Recognition of an acyl carrier protein by a helical minibinder

The surface covered by the binder was largely helical and acidic, with a small hydrophobic patch among its carboxylates. It belonged to an acyl carrier protein from a Lentisphaerota bacterium.

Target sequence: MTLEDKVKQIVVESLHSEESQVKLESSFVNDLGADSLDLAELMMNIEDAFKDHIDDNIPESDAEKFETVGSVVEFLRSKGVPEEVN

Starting sequence of the 82-residue binder: SARALRAKIAVLKAYKQFYIQEAAKKIAALQRAIREGKTGELGRRGTKEDIERTKVLGAKIEAYRDGRIRATQRALRRALSQ

This is the structural model for those sequences.
């Protein structure tokens, strides 16, 4: 599966969103209804799913910048996660 | 460096405290809704279920943050022993 597809899957599962509503431009807060606790859980799930590619946990200063699904995808690309993942 | 690791621990502790407060605020708001009869479509039972979900999530976040704090404290001790 692609990196984008895997991130979307994690977002759907973490935020209990409809799959059709989860697009790269979707805002976690404004479009998907996430509160601060939901975002914390999402980030824990992202870290767990990509721990083989991320040397350390995602710094909170980087996590604060994640407004949209696409911003998480771009962050993971910047950490060297390949476009084809398991 | 030891200085960077100490700063990371302080930040992790601040975020841990922040999420504890966020969970407590959400739980208090849900409890108030029950006391005031303002539970909406969820009803009293649904609102109680949201309280329990919030407690579980808060505990999960707290445990995750504690794990990161302990790991960083171990790294600091190693850096100081060098």
């Amino acid at each position: 599966m692609t990196l984008e597809d895997k991130v979307k899957q994690i977002v759907v599962e973490s935020l209990h969103s409809e799959e059709s509503q989860v697009k790269l431009e979707s805002s976690f807060v404004n479009d998907l209804g996430a509160d601060s606790l939901d975002l914390a859980e999402l980030m824990m799930n992202i870290e767990d799913a990509f721990k083989d590619h991320i040397d350390d946990n995602i710094p909170e200063s980087d996590a604060e910048k994640f407004e949209t699904v696409g911003s998480v995808v771009e962050f993971l690309r910047s950490k060297g996660v390949p476009e084809e993942v398991n | 460096s030891a200085r960077a690791l100490r700063a990371k621990i302080a930040v992790l502790k601040a975020y841990k405290q922040f999420y504890i407060q966020e969970a407590a605020k959400k739980i208090a708001a849900l409890q108030r809704a029950i006391r005031e009869g303002k539970t909406g479509e969820l009803g009293r039972r649904g609102t109680k279920e949201d309280i329990e979900r919030t407690k579980v999530l808060g505990a999960k976040i707290e445990a995750y943050r504690d794990g990161r704090i302990r790991a960083t404290q171990r790294a600091l001790r190693r850096a100081l022993s060098q």

The binder's first and second helices lay across the patch, formed by target Leu37, Ala40 and Met44, and reached the surrounding Asp35, Glu41, Glu47, Asp56, Glu60 and Glu64. Nothing was assayed; all structures and effects on binding were predicted by a model. Each design carried substitutions in the binder and was compared with the current lead, initially the starting sequence.

With Val11Thr introduced in the first helix, predicted affinity held steady. Neither side chain made a lasting contact with the target, so the added hydroxyl had no evident partner. The lead was unchanged.

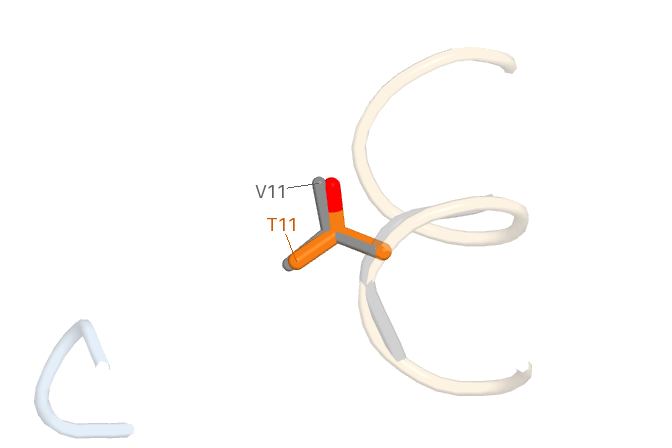
Val11Thr, with the old binder overlaid on the new pose and no target residue close enough to draw; close-ups show old side chains in gray, new ones in orange and target residues in blue. In every panel, a dashed line is a polar contact in that particular model; a bond that most other predictions lack is treated as absent in the text.

Glu22Leu, also in the first helix, was expected to loosen the binder's hold. Glutamate had hydrogen-bonded to target Ser36 while resting against Leu37. Leucine touched both but could not form the bond, a likely cost, and binder Arg65 also lost its salt bridge to target Glu60. Glu22 stayed.

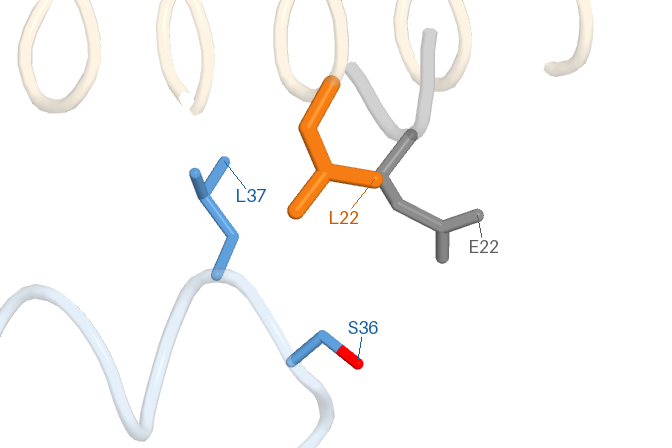
Glu22Leu beside target Ser36 and Leu37.

Together, Leu57Tyr and Ile61Glu rendered the binder far less potent in the model, and were dropped. In the second helix, Leu57 had lain against target Leu37 and Glu41, and Ile61 against the whole hydrophobic patch. The variant could not be placed reliably. Burying a carboxylate in that patch was a plausible cause, although the bulkier tyrosine may have contributed.

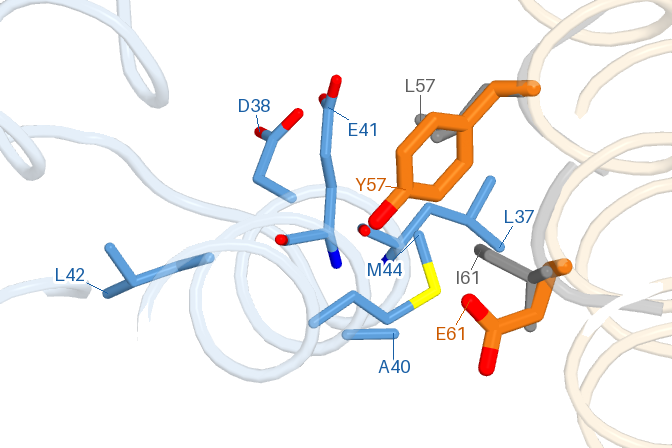
Leu57Tyr and Ile61Glu overlaid on the earlier pose, near target Leu37, Ala40, Glu41 and Met44.

Lys60Asp, in the second helix, was a large predicted setback. Lysine had formed a salt bridge with target Glu41 and leaned on Met44. Aspartate only grazed Met44 and brought a negative charge near Glu41, where it was presumably repelled. Lys60 was retained.

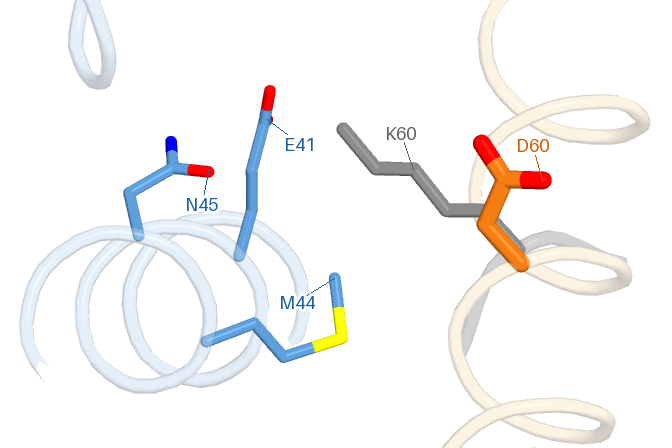
Lys60Asp near target Glu41, Met44 and Asn45.

The modelled grip of the Leu12Ala and Tyr15Met design neither tightened nor loosened, and the lead stood. Binder Leu12 had made no steady contact, and alanine just brushed target Asn57. Methionine preserved the tyrosine's contact with target Glu60 but not its hydrogen bond to Glu64, suggesting that this bond was dispensable here.

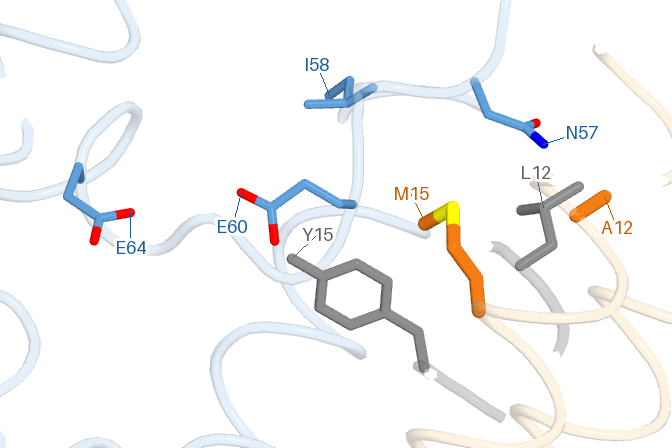
Leu12Ala and Tyr15Met near target Asn57, Glu60 and Glu64.

The computed interaction of the Leu57Phe and Arg68Leu design lost strength against the lead. Phenylalanine extended leucine's contacts to target Ala40, but binder Ala23 and Ile61 lost touch with target Leu37. Further along the second helix, Leu68 still met target Asn57, without arginine's hydrogen bond to it or salt bridge to Glu47. Either substitution could have been responsible, and neither was kept.

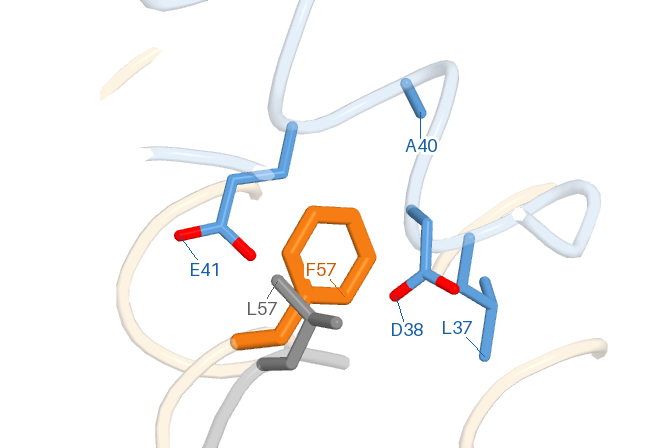
Leu57Phe among target Leu37, Ala40 and Glu41.

With Arg68His introduced, predicted affinity rose, and this design became the current lead. Histidine remained against target Asn57 while giving up both the hydrogen bond to it and the salt bridge to Glu47. The contacts did not explain the gain.

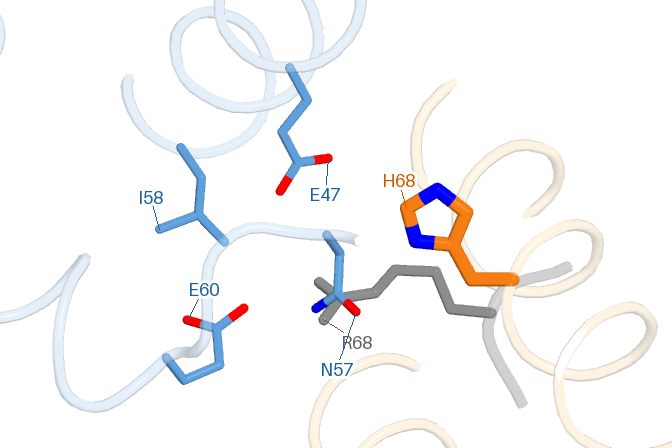
Arg68His near target Glu47, Asn57 and Glu60.

Ile61Gln was expected to weaken the binder's hold. Glutamine stayed against target Ala40 and hydrogen-bonded to its backbone, but left Leu37 and Met44. The new bond apparently made poor compensation for hydrophobic coverage, and Ile61 remained.

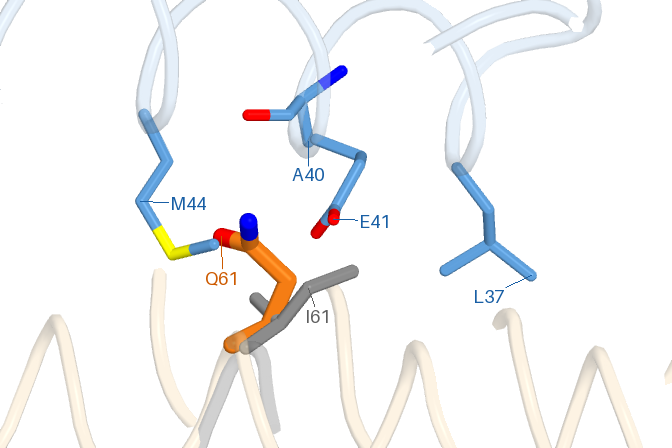
Ile61Gln facing target Leu37, Ala40 and Met44.

Tyr64Thr, in the second helix, made the binder less potent in the model and was set aside. The tyrosine had spanned target Met44 and Glu47, hydrogen-bonding to the latter. Threonine reached only Met44, and other contacts shifted, with binder Ile61 leaving target Leu37. The short side chain probably could not bridge the patch and its polar rim.

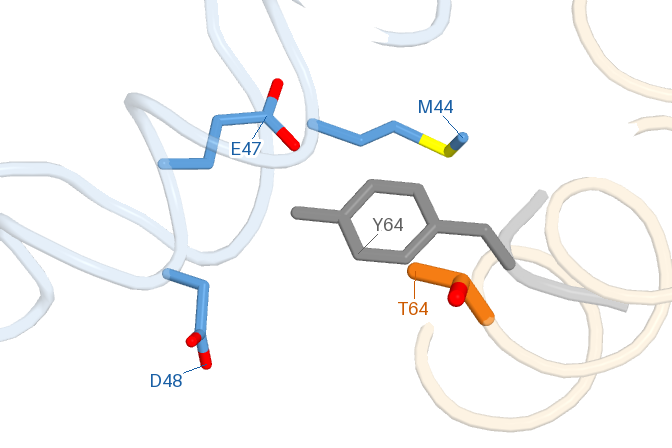
Tyr64Thr near target Met44 and Glu47.

Tyr15Lys was a predicted setback and was discarded. Although its charge complemented the surface, lysine scarcely met target Glu60, against which the ring had rested. Binder Arg53 gained a salt bridge to target Asp38, but binder Tyr64 no longer lay against target Glu47. Close contact seemed to matter more than charge at position 15.

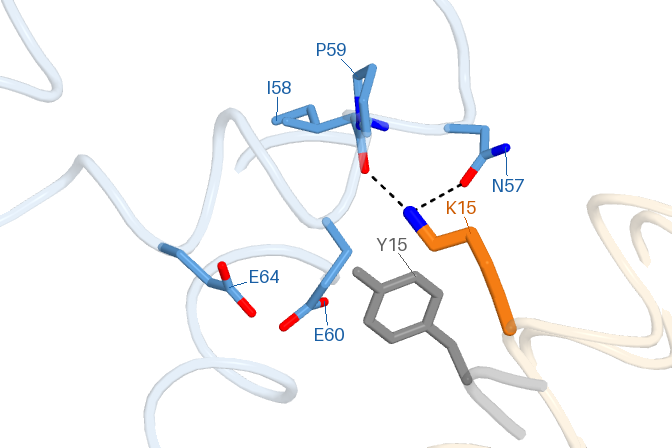
Tyr15Lys near target Glu60 and Glu64.

The modelled grip of the Arg65Tyr design tightened, making it the current lead, with His68 carried along. In the second helix, a salt bridge to target Glu60 gave way to a hydrogen bond from the tyrosine, and binder His68 gained a hydrogen bond to target Glu47. The stiffer side chain may have presented its donor at less cost in flexibility.

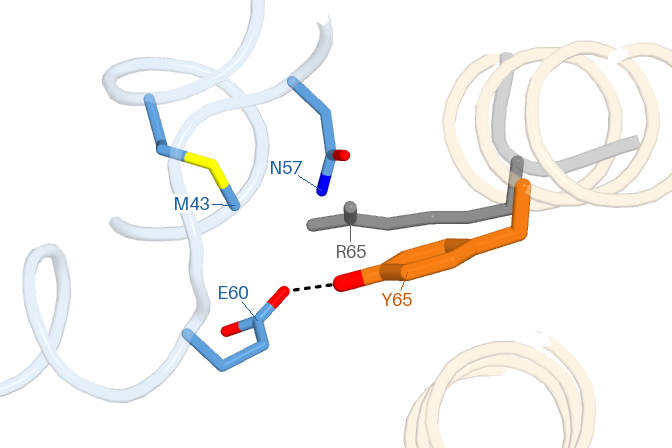
Arg65Tyr near target Met43, Asn57 and Glu60.

The computed interaction of the Tyr19His and Ile61Pro design fell far below that of the lead, which was kept. Tyr19, in the first helix, had covered target Ser36 and Ala40, and Ile61 the hydrophobic patch; no dependable binding geometry emerged without them. Proline probably disrupted the second helix, though histidine's share could not be separated.

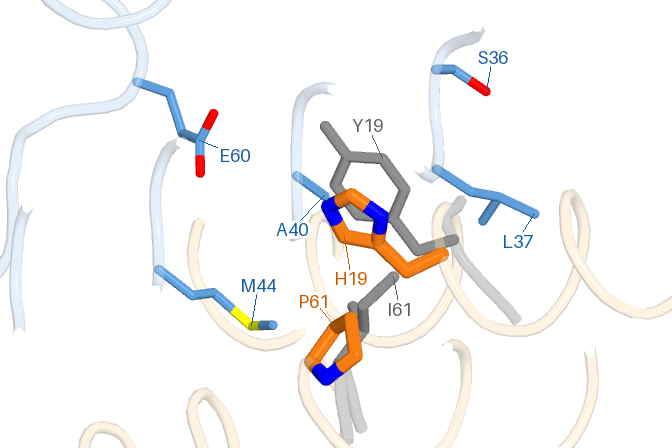
Tyr19His and Ile61Pro overlaid on the earlier pose, near target Ser36, Leu37, Ala40 and Met44.

With Val11Thr and His68Arg introduced together, predicted affinity rose, and both entered the current lead. Thr11 again had no steady partner. Arg68 gave up histidine's hydrogen bond to target Glu47, hydrogen-bonded to Asn57, and formed a salt bridge with Glu60, the former partner of binder Arg65. Binder Tyr64 also bonded to target Asn57, while binder Lys8 lost its links to Asp56 and Asn57, and Ile61 left Met44. Arginine may have suited position 68 better once Tyr65 was present, but its effect was not isolated from that of Thr11.

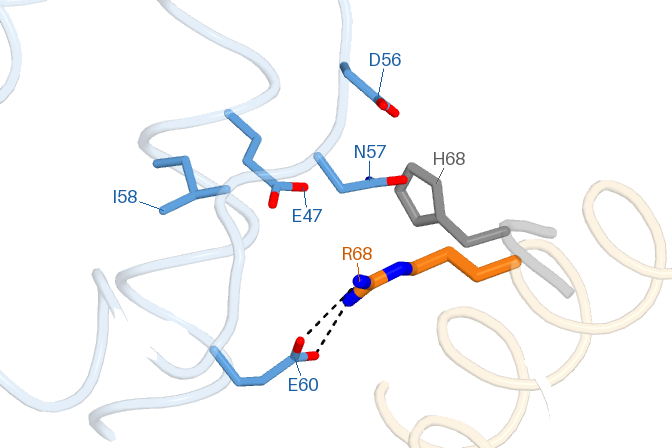
His68Arg near target Glu47, Asn57 and Glu60.

Tyr15Pro with Lys26Phe was expected to loosen the hold greatly, and the pair was dropped. Proline still met target Glu60 but lost the hydrogen bond to Glu64 and probably strained the first helix. In the same helix, phenylalanine found no steady contact where lysine had formed a salt bridge with target Asp35. Either could account for the decline.

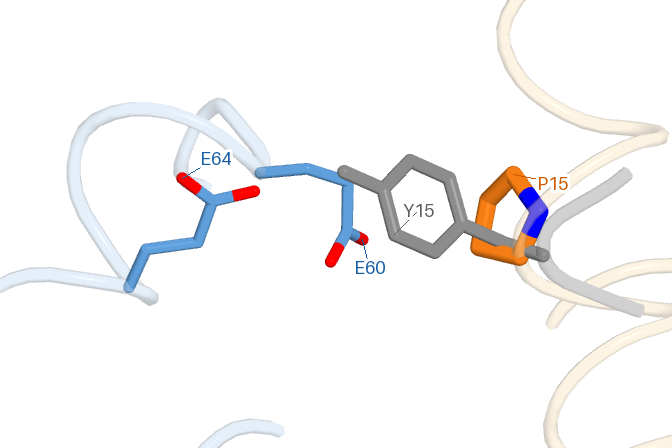
Tyr15Pro near target Glu60 and Glu64.

Lys26Glu with Tyr65Trp rendered the binder much less potent in the model. Glutamate replaced the salt bridge to target Asp35 with a close approach of like charges. Tryptophan lay against target Glu60 but lacked tyrosine's hydrogen bond to it. Both losses plausibly mattered, and the lead stood.

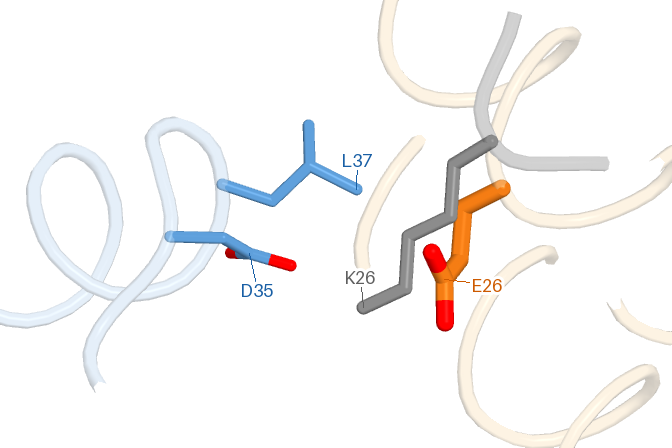
Lys26Glu near target Asp35 and Leu37.

Tyr64Gln was a predicted setback, so the tyrosine stayed. Glutamine kept the contact with target Met44 and the hydrogen bond to Glu47, but neither lay against Glu47 nor bonded to Asn57. Binder Lys8 regained its salt bridge to target Asp56 without making up the difference. As with threonine, the ring's breadth and reach appeared to be missed.

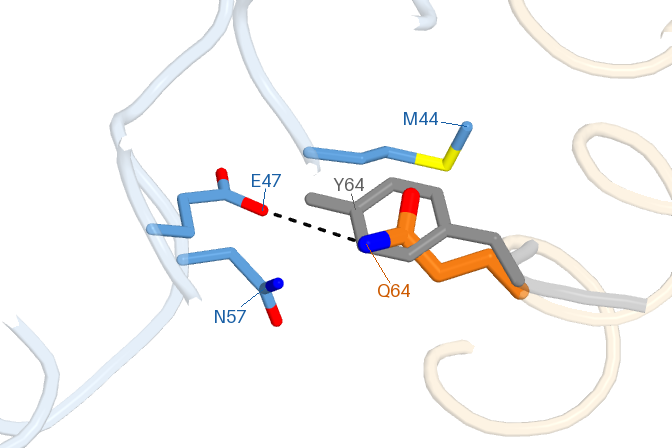
Tyr64Gln near target Met44, Glu47 and Asn57.

The modelled grip of the Ala23Val and Ile61Met design loosened, and neither substitution was retained. Valine touched target Leu37 as alanine had, while methionine kept Leu37 and exchanged Ala40 for Met44. Binder Lys60 lost target Glu41 and Met44, and Tyr19 left target Ser36. The altered shapes may have unsettled the fit, although both residues were hydrophobic.

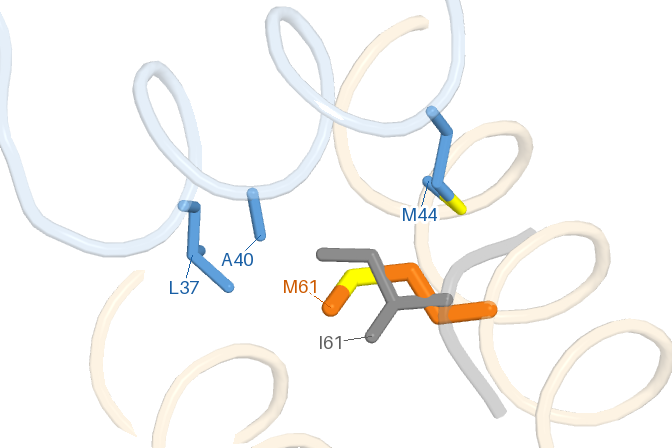
Ile61Met facing target Leu37, Ala40 and Met44.

The computed interaction of the Lys60Ala design kept about the strength of the lead, which was unchanged. Alanine gave up the salt bridge to target Glu41 and only skimmed Met44. The bridge thus seemed to add little, and the earlier cost of aspartate more likely came from its negative charge.

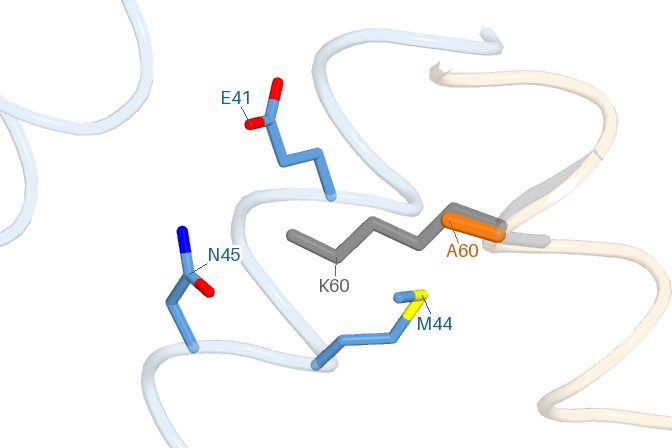
Lys60Ala near target Glu41, Met44 and Asn45.

The best design overall differed from the start by Val11Thr and Arg65Tyr, with Arg68 restored. It was predicted to bind far better than the starting design, through an interface modelled with confidence.

Final sequence: SARALRAKIATLKAYKQFYIQEAAKKIAALQRAIREGKTGELGRRGTKEDIERTKVLGAKIEAYYDGRIRATQRALRRALSQ

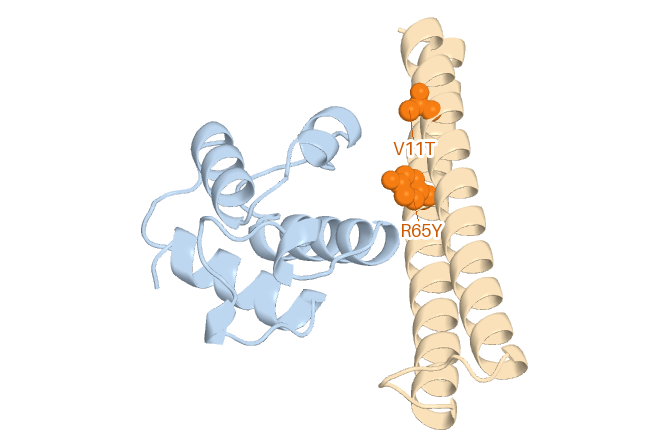
The final complex, with the target in pale blue, the binder in pale orange and side chains that differ from the start as orange spheres.

For this target, the predictions favored a close hydrophobic fit edged by hydrogen-bonding groups. Binder Ile61 covered target Leu37 and Ala40, flanked by Tyr19, Ala23 and Leu57, and no design that replaced it matched its lead. Binder position 64 favored tyrosine, long enough to cover target Met44 and bond to Glu47 and Asn57. Target Glu60 was best served by a tyrosine hydroxyl at binder position 65 together with arginine at 68, although histidine had been preferred at 68 alongside Arg65. Binder Glu22 supplied a useful hydrogen bond to target Ser36, and position 15 appeared to need a large, uncharged side chain against target Glu60. Binder Lys26 complemented target Asp35, though it was never varied alone, while position 11 accepted valine or threonine and position 60 lysine or alanine.

The predictions disfavored acidic side chains facing target Asp35 or Glu41, polar ones over the hydrophobic patch, and designs with proline in either helix. Positive charge was no guarantee of predicted gain, even on so acidic a surface.